# Reshaping an antibody Fv against a Ureaplasma YlxM family protein

The starting design was an antibody Fv lying against a mostly helical surface of its target, a YlxM family DNA-binding protein from Ureaplasma. All structures and outcomes here were computed, not measured.

Target: MNKINERVYLISLFGFYKNLLTTKQQAYFQKHYYADWSLTEIADEFDVSKNAVYDSLQKIYKLLYKYEMQLHLYEKHIARMDLYERLNDEQLKNDFLRIEAL

Starting design: VH: QVQLVQSGAEVKKPGSSVKVSCKASGGTLSKYVVGWVRQAPGQGLEWVGSVLSLYDKTNYARKFQGRVTITADKSSNIAYMELTSLRFEDTAVYYCARDAKENISYLASLPLYGLDVWGQGTTVTVSS VL: QSALTQPPSASGSPGQSVTISCTGTYNEGPSITFESWYQQHAGKVPKLMIFEDDERASGVPDRFSGSKSGNTASLTVSGLQAEDEADYYCSSSHVFKGTLVFGGGTKLTVL

Structure prediction before any mutation:
């Protein structure tokens, strides 16, 4: 079994499920993971306590995990990408990769 | 209506090994994480390790790493915990328990949502 | 190896509410963890009361409730009854590490 870094895992799940999150939840995740804001910086920006930011991020992570445990979009994607690497037909492989990018 | 029935009590000498079995009836173990938890006399609960037999995934508490082996037999619906190099402090009741939710993820670790169904416990006494 | 701290004892009179705390230690930012609560009467096997932080297990009365804020999980037992006298254990399951840790337990006495 391949070992996956927790940060990479969460960012990948966000890519699949972000539209199931509220706009505020998306902003919290993006500030922390894409903009590299600390919990303190996010707390200052949103005028909340650091503990409130911690709780909000943890709720976001658990929602993303819950969606993946019900839908498995990321895990299926990883499995399909492995299959595509074994294809000998470059055009067919590119056609499948186009589908994955939708 | 799933029930977990464990093997009987064991008396062992220091340095020996014990293997405890846990058989499910009225349901399957294969898609569920099975946890092993022990309780020494007068003490609290302590997690030993877990197995998901669907993918033969195991996790062990660091304290037991190197001395414990947890397995499951999908065809017989039995999980096993073997603890080697027994010490006096390994004297405890050993429980198997099944997680409340199915886990079919190959990539994730062995999450435990909550141990819902418990076996009756197996007393292991380490005595010279 | 994280530690979960529970008070060693708690007490209340019939009809009152009691809250038992379970506090962990942060080392990093938030992670995916699930907290659970177990009840154990003397000489009996543990029984799952709360899982996924605040979900009641099947057959558990609604006077038992779970909550979580920061690194502290809480079990509240309202309308205390004599049969609630037991040991209570919290646990934390770290999804990505695949580990489980129990708190030291709280002996609840109904006065």
């Amino acid at each position: 079994m391949n070992k996956i870094n927790e940060r990479v895992y969460l960012i990948s799940l966000f890519g699949f499920y972000k539209n199931l999150l509220t706009t505020k939840q998306q902003a919290y995740f993006q500030k922390h993971y894409y903009a590299d804001w600390s919990l303190t910086e996010i707390a200052d920006e949103f005028d909340v306590s650091k503990n409130a930011v911690y709780d909000s991020l943890q709720k976001i992570y658990k929602l993303l995990y819950k969606y993946e445990m019900q839908l498995h979009l990321y895990e299926k994607h990883i499995a399909r990408m492995d299959l595509y690497e074994r294809l000998n037909d470059e055009q067919l492989k590119n056609d499948f990769l186009r589908i994955e990018a939708l | 209506q799933v029930q977990l029935v464990q093997s009987g009590a064991e008396v062992k000498k220091p340095g020996s090994s014990v293997k405890v079995s846990c058989k499910a009836s009225g349901g399957t173990l294969s898609k569920y994480v099975v946890g092993w938890v022990r309780q020494a006399p007068g003490q609290g609960l302590e997690w030993v390790g877990s197995v998901l037999s669907l993918y033969d995934k195991t996790n062990y508490a660091r304290k037991f790493q190197g001395r414990v082996t947890i397995t499951a037999d999908k065809s017989s619906n039995i999980a096993y915990m073997e603890l080697t190099s027994l010490r006096f402090e390994d004297t405890a009741v050993y429980y198997c328990a099944r997680d409340a939710k199915e886990n079919i993820s190959y990539l994730a670790s062995l999450p435990l949502y909550g141990l819902d169904v418990w076996g009756q416990g197996t007393t292991v006494t380490v005595s010279s | 190896q994280s530690a979960l701290t529970q008070p060693p004892s708690a007490s209340g009179s019939p009809g009152q509410s009691v809250t038992i705390s379970c506090t962990g230690t942060y080392n990093e930012g938030p992670s995916i963890t699930f907290e659970s609560w177990y009840q154990q009467h003397a000489g009996k096997v543990p029984k799952l009361m709360i899982f996924e932080d605040d979900e009641r297990a099947s057959g558990v009365p609604d006077r038992f409730s779970g909550s979580k804020s920061g690194n502290t999980a809480s079990l509240t037992v309202s309308g205390l009854q004599a049969e609630d006298e037991a040991d209570y254990y919290c646990s934390s399951s770290h999804v990505f590490k695949g580990t489980l840790v129990f708190g030291g337990g709280t002996k609840l006495t109904v006065l």

Numbering is sequential along each chain. Binder residues are marked heavy or light; unmarked residues belong to the target.

Heavy CDR-H3 lay against Met69, His72 and Glu75. Light CDR-L1 followed the helix bearing Tyr54, Gln58, Tyr61, Lys62 and Tyr65, while CDR-L3 reached Glu6 and Tyr9. Light Asp53 formed a salt bridge with Lys62.

## Heavy p.Lys57Leu + heavy p.Leu107Asn + light p.Phe34Pro

This mutant was predicted to bind far less tightly than the starting design. Heavy Leu107 had rested on Glu75 and Ile78, and light Phe34 on Lys62 and Tyr65; heavy Lys57 had no lasting contact. No reliable pose emerged, perhaps because two hydrophobic supports were replaced together.

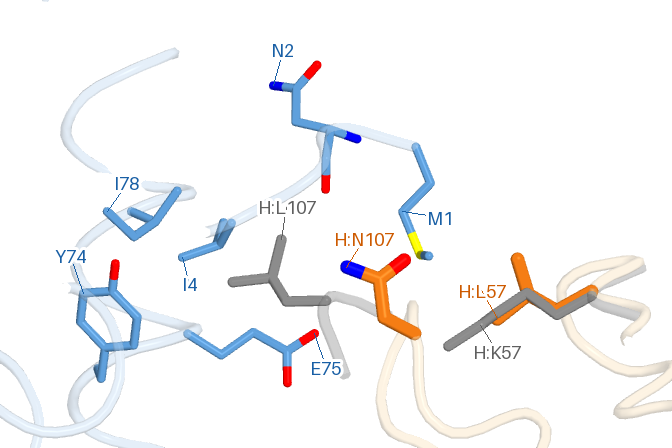
Heavy p.Leu107Asn + heavy p.Lys57Leu, overlaid on the earlier pose, with old side chains gray, new ones orange, and target residues including Glu75 and Ile78 blue. Dashes in these pictures mark polar contacts in a single prediction; only those that persist from model to model count as bonds in the text.

## Light p.Tyr26Trp + light p.Ser31Gly + light p.Thr33Ser

With these changes, the complex was expected to form far less readily. Light Tyr26 had touched Tyr54, light Ser31 had hydrogen-bonded to Glu6, and light Thr33 to Gln58. Glycine removed a hydroxyl and may have loosened the loop, but the mutant could not be placed with confidence.

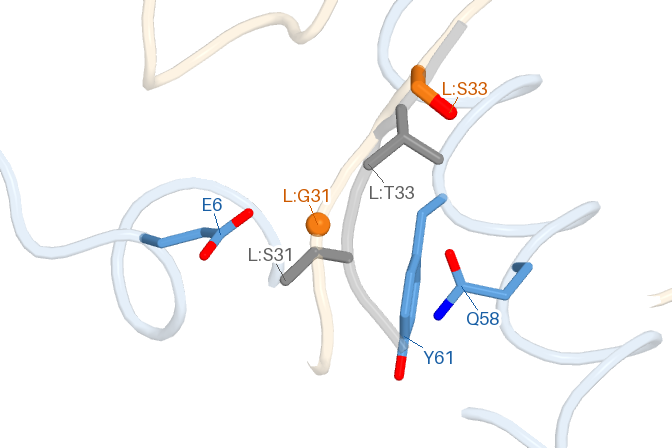
Light p.Ser31Gly + light p.Thr33Ser with target Glu6, Gln58 and Tyr61.

## Light p.Glu35Ala + light p.Phe96Tyr

The binder bearing this pair greatly underperformed the starting design in prediction. Light Glu35 had only grazed Lys62, whereas light Phe96 had lain against Glu6 and Tyr9. An added hydroxyl might have fitted poorly there, though the uncertain pose left the cause open.

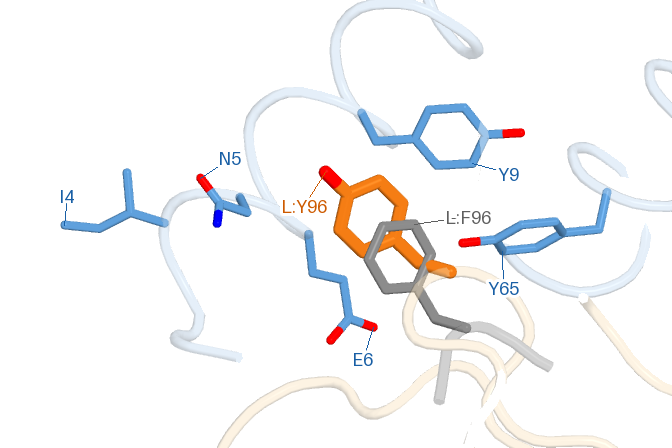
Light p.Phe96Tyr with target Glu6, Tyr9 and Tyr65.

## Heavy p.Ile104Thr + light p.Ser31Phe

Predicted affinity rose, and this mutant became the working design. Light Phe31 traded serine's hydrogen bonds for packing against Tyr54 and Gln58, while heavy Thr104 kept little of isoleucine's contact with His72. The pose shifted, bringing heavy Leu112 onto Tyr65 and light Pro30 onto Leu10. The new packing may have outweighed the lost bonds.

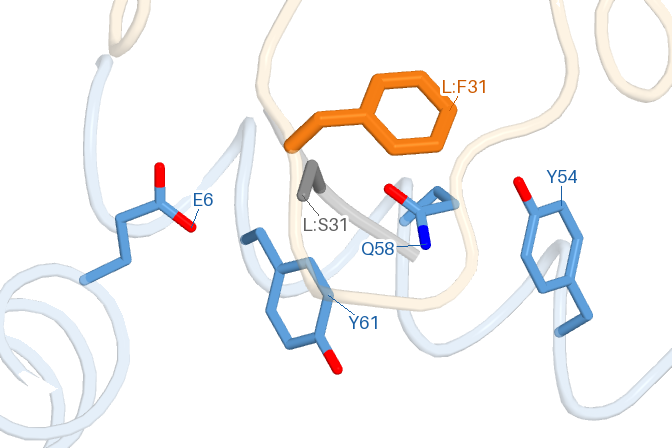
Light p.Ser31Phe with target Glu6, Tyr54 and Gln58.

## Heavy p.Ala100Val + heavy p.Ala108Val + light p.His94Asp

This set amounted to a loss for predicted binding. None of the original residues had steadily touched the target. Heavy Val108 now reached Tyr9 and heavy Val100 stayed clear, but light Asp94 sat near Glu6, where two negative charges probably repelled. In the shifted pose, light Phe31 left Tyr54.

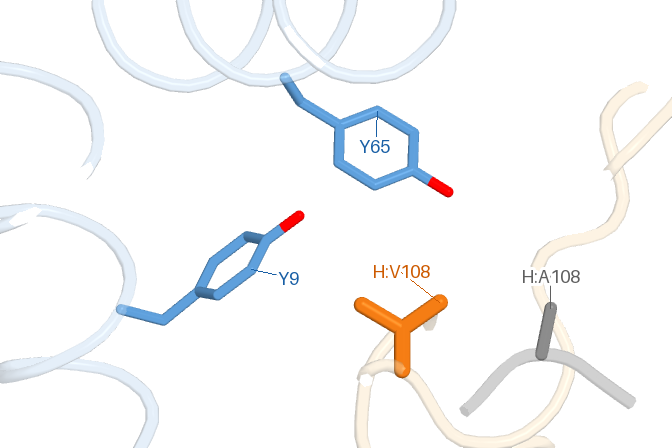
Heavy p.Ala108Val with target Tyr9 and Tyr65, the old binder overlaid on the new pose.

## Heavy p.Tyr106His + light p.Ile32Trp + light p.Phe96Asn

This mutant was modelled as a far weaker binder than the working design, without a dependable pose. Heavy Tyr106 had contacted Glu75, light Ile32 had fitted against Tyr61, Lys62 and Tyr65, and light Phe96 had covered the patch around Tyr9. Tryptophan may have been too bulky, or asparagine too small and polar.

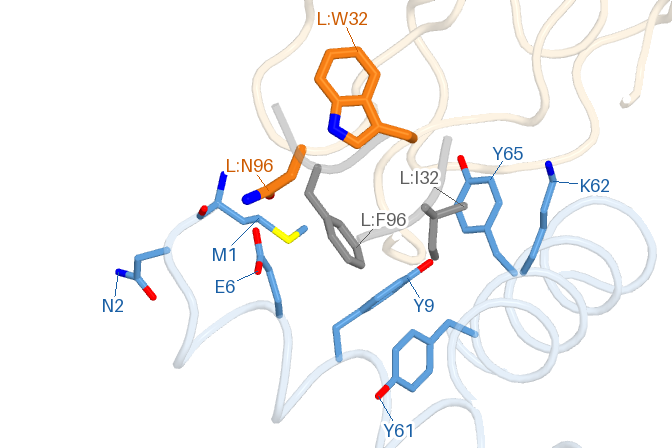
Light p.Phe96Asn + light p.Ile32Trp, overlaid on the earlier pose, with target Glu6, Tyr9, Tyr61 and Tyr65.

## Light p.Gly29Ala + light p.Phe34Asp + light p.Glu52Phe

The mutant was expected to bind much less tightly. Light Gly29 had brushed Gln58, light Phe34 had leaned on Lys62, Tyr65 and Lys66, and light Glu52 had paired with Lys66. Removing both a packing ring and a salt bridge was a plausible cause, although no trustworthy pose confirmed it.

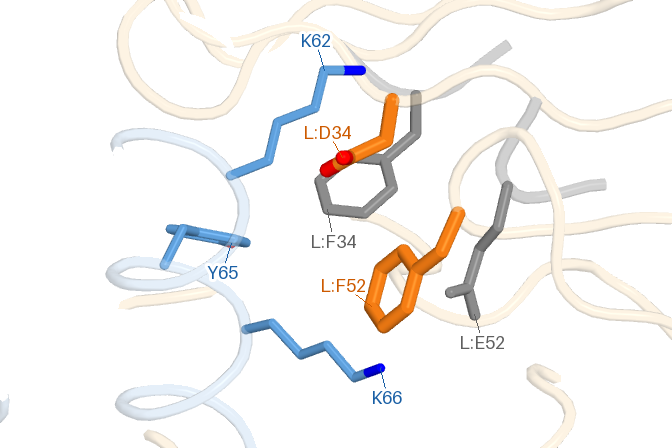
Light p.Phe34Asp + light p.Glu52Phe with target Lys62, Tyr65 and Lys66.

## Light p.Tyr26Thr + light p.Phe31Met

After these changes, the complex was predicted to form less readily. Both original rings had packed against Tyr54. Light Thr26 made no lasting contact, and light Met31 merely skimmed Glu6, Gln58 and Tyr61, suggesting that broad aromatic faces suited this patch better.

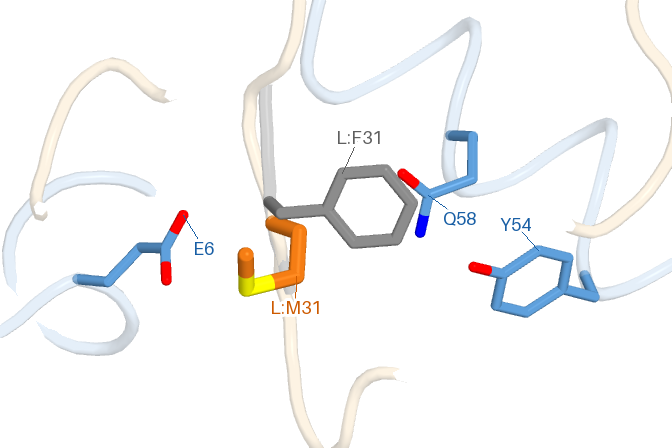
Light p.Phe31Met with target Glu6, Tyr54 and Gln58.

## Heavy p.Ala108Val + heavy p.Pro111Ala + light p.Gly98Gln

In prediction, this mutant outperformed the working design and replaced it. None of these positions had held a steady contact. Heavy Val108 now packed against Tyr65 and Met69, heavy Ala111 grazed Tyr65, and light Gln98 remained free. Heavy Leu107 gained contact with Tyr74 and a backbone hydrogen bond to Glu75. The same valine had appeared in a losing mutant, so any benefit probably depended on the accompanying changes.

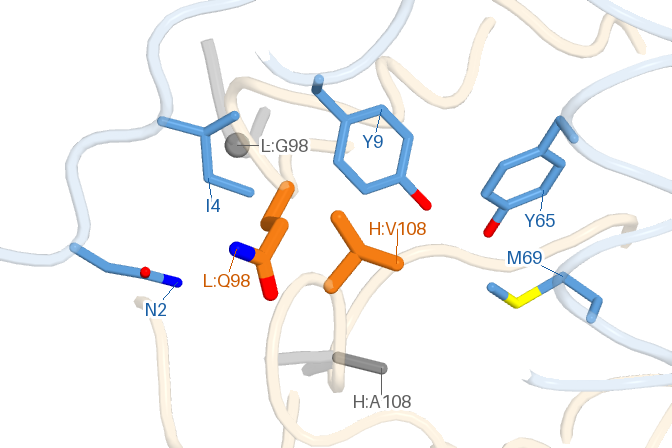
Heavy p.Ala108Val + light p.Gly98Gln with target Tyr9, Tyr65 and Met69, the old binder overlaid on the new pose.

## Heavy p.Asn103Arg + heavy p.Tyr113Phe + light p.Phe34Trp

Computed affinity fell sharply. Heavy Arg103, like asparagine, scarcely met Met69; heavy Phe113 settled more closely on it, and light Trp34 added contact with Lys66. However, heavy Ser105 left Met69, heavy Val108 left Tyr65, and heavy Leu107 lost its bond to Glu75. Local gains apparently came at the expense of CDR-H3's fit.

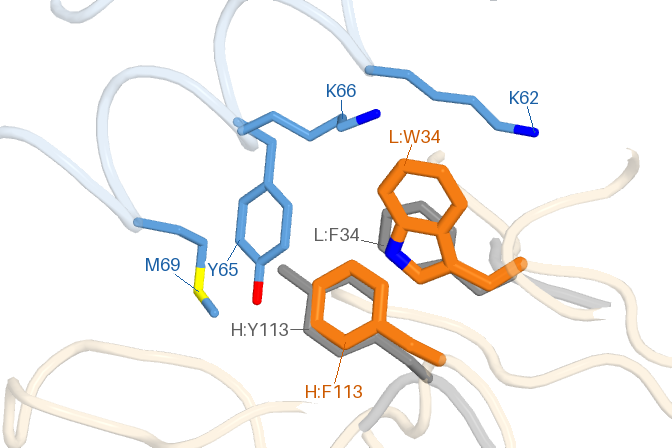
Light p.Phe34Trp + heavy p.Tyr113Phe with target Lys62, Tyr65, Lys66 and Met69.

## Light p.Phe31Leu + light p.Phe34Asn

This pair was a large loss for modelled binding. Light Leu31 lacked its predecessor's backbone hydrogen bond to Gln58. Light Asn34 hydrogen-bonded to Lys62 where the ring had covered Lys62 and Tyr65, and light Ile32 slipped off Tyr61. The new polar contact seemingly could not repay these losses.

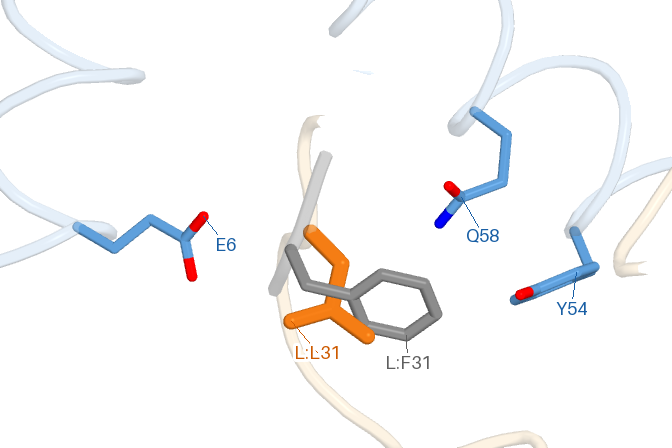
Light p.Phe31Leu with target Glu6, Tyr54 and Gln58.

## Heavy p.Tyr113Arg + light p.Tyr26Glu + light p.Thr33Pro

This mutant was a weaker predicted binder. Heavy Arg113 packed more fully on Tyr65, light Glu26 still grazed Tyr54, and light Pro33 retained the backbone bond to Lys62. Light Glu52 even gained a salt bridge with Lys66. The contacts did not explain the decline.

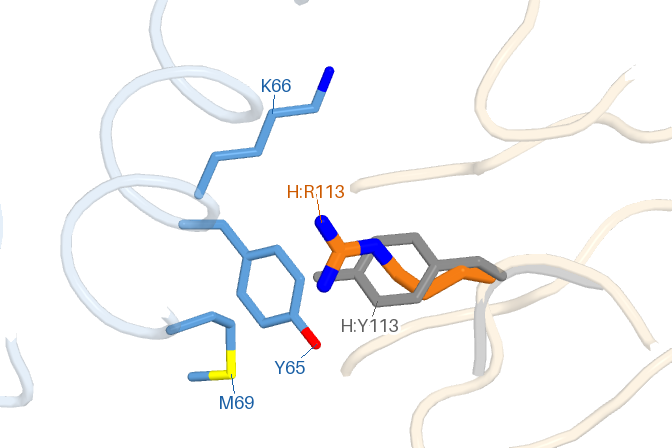
Heavy p.Tyr113Arg with target Tyr65, Lys66 and Met69.

## Light p.Phe31Asp + light p.Ile32Val + light p.Val95Phe

This mutant was predicted to bind more tightly and became the working design. Light Phe95 spanned Tyr9, Tyr65 and Met69, where valine had reached only Tyr65. Light Val32 preserved packing on Tyr61, Lys62 and Tyr65. Elsewhere, heavy Val108 moved to Tyr9, light Asn27 gained a backbone bond to Tyr54, and light Glu28 reached Leu39. Light Asp31 lost the bond to Gln58 and sat near the like-charged Glu6, so it may have been a cost that the other changes covered.

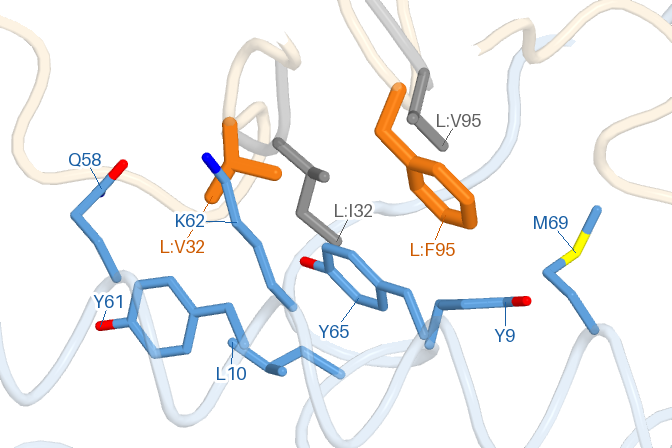
Light p.Ile32Val + light p.Val95Phe with target Tyr9, Tyr61, Tyr65 and Met69.

## Heavy p.Asn103Met + heavy p.Val108Ile

With this pair, the complex was expected to form far less readily. Heavy Asn103 had brushed Met69, and heavy Val108 had rested on Tyr9. Larger side chains might have crowded the loop, but no reliable pose showed how.

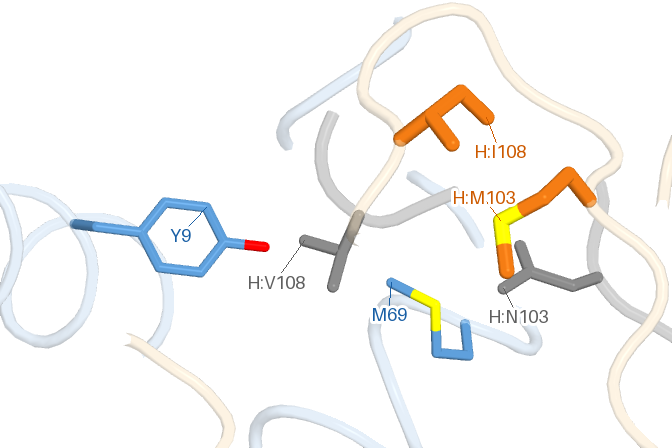
Heavy p.Val108Ile + heavy p.Asn103Met with target Tyr9 and Met69.

## Heavy p.Tyr106Leu + light p.Asp31Asn + light p.Val32Ala

This mutant fell far short of the working design in prediction, and its pose was uncertain. Light Asn31 removed the charge near Glu6, but light Ala32 offered less surface to Tyr61, Lys62 and Tyr65. Replacing heavy Tyr106 may also have disturbed its backbone bond to Glu75.

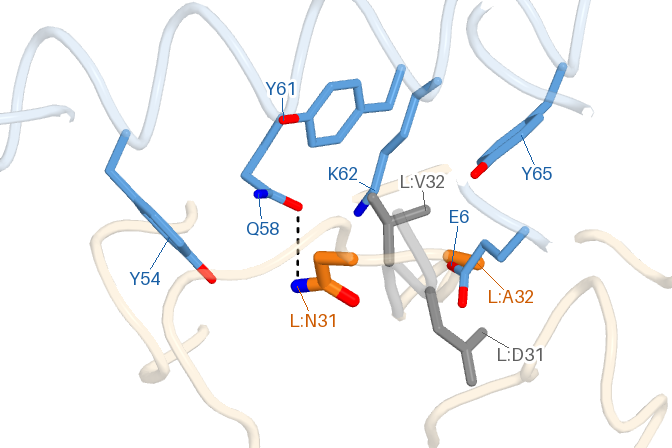
Light p.Val32Ala + light p.Asp31Asn with target Glu6, Tyr61, Lys62 and Tyr65.

## The final design and what the target favored

The best design came from light p.Phe31Asp + light p.Ile32Val + light p.Val95Phe, and also carried heavy Thr104, heavy Val108, heavy Ala111 and light Gln98. Its interface was confidently modelled, and its predicted binding far exceeded that of the start.

Final design: VH: QVQLVQSGAEVKKPGSSVKVSCKASGGTLSKYVVGWVRQAPGQGLEWVGSVLSLYDKTNYARKFQGRVTITADKSSNIAYMELTSLRFEDTAVYYCARDAKENTSYLVSLALYGLDVWGQGTTVTVSS VL: QSALTQPPSASGSPGQSVTISCTGTYNEGPDVTFESWYQQHAGKVPKLMIFEDDERASGVPDRFSGSKSGNTASLTVSGLQAEDEADYYCSSSHFFKQTLVFGGGTKLTVL

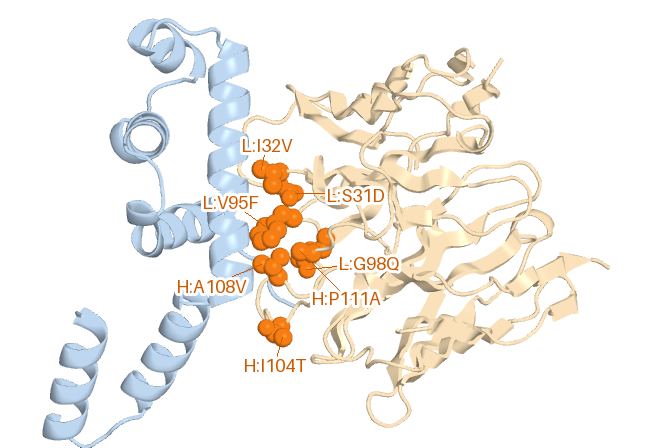
The final complex, with the target pale blue, the binder pale orange, and side chains differing from the start as orange spheres.

The predictions favored hydrophobic cover over Tyr9, Tyr61, Lys62, Tyr65 and Met69: a medium branched side chain at light 32, phenylalanines at light 34, 95 and 96, and valine at heavy 108. Polar anchors surrounded this patch. Heavy Thr104 bonded to His72, heavy 105 to 107 to Glu75, and the light framework to Asp55, while light Glu28 and light Asp53 paired with Lys50 and Lys62 respectively.

The predictions disfavored sets that replaced light Tyr26, light Phe34, light Phe96, heavy Tyr106 or heavy Leu107, or put tryptophan or alanine at light 32. An acid near Glu6 remained a plausible liability, although the best design carried one. Because changes always came in groups, these preferences were inferred from combinations rather than established for single residues.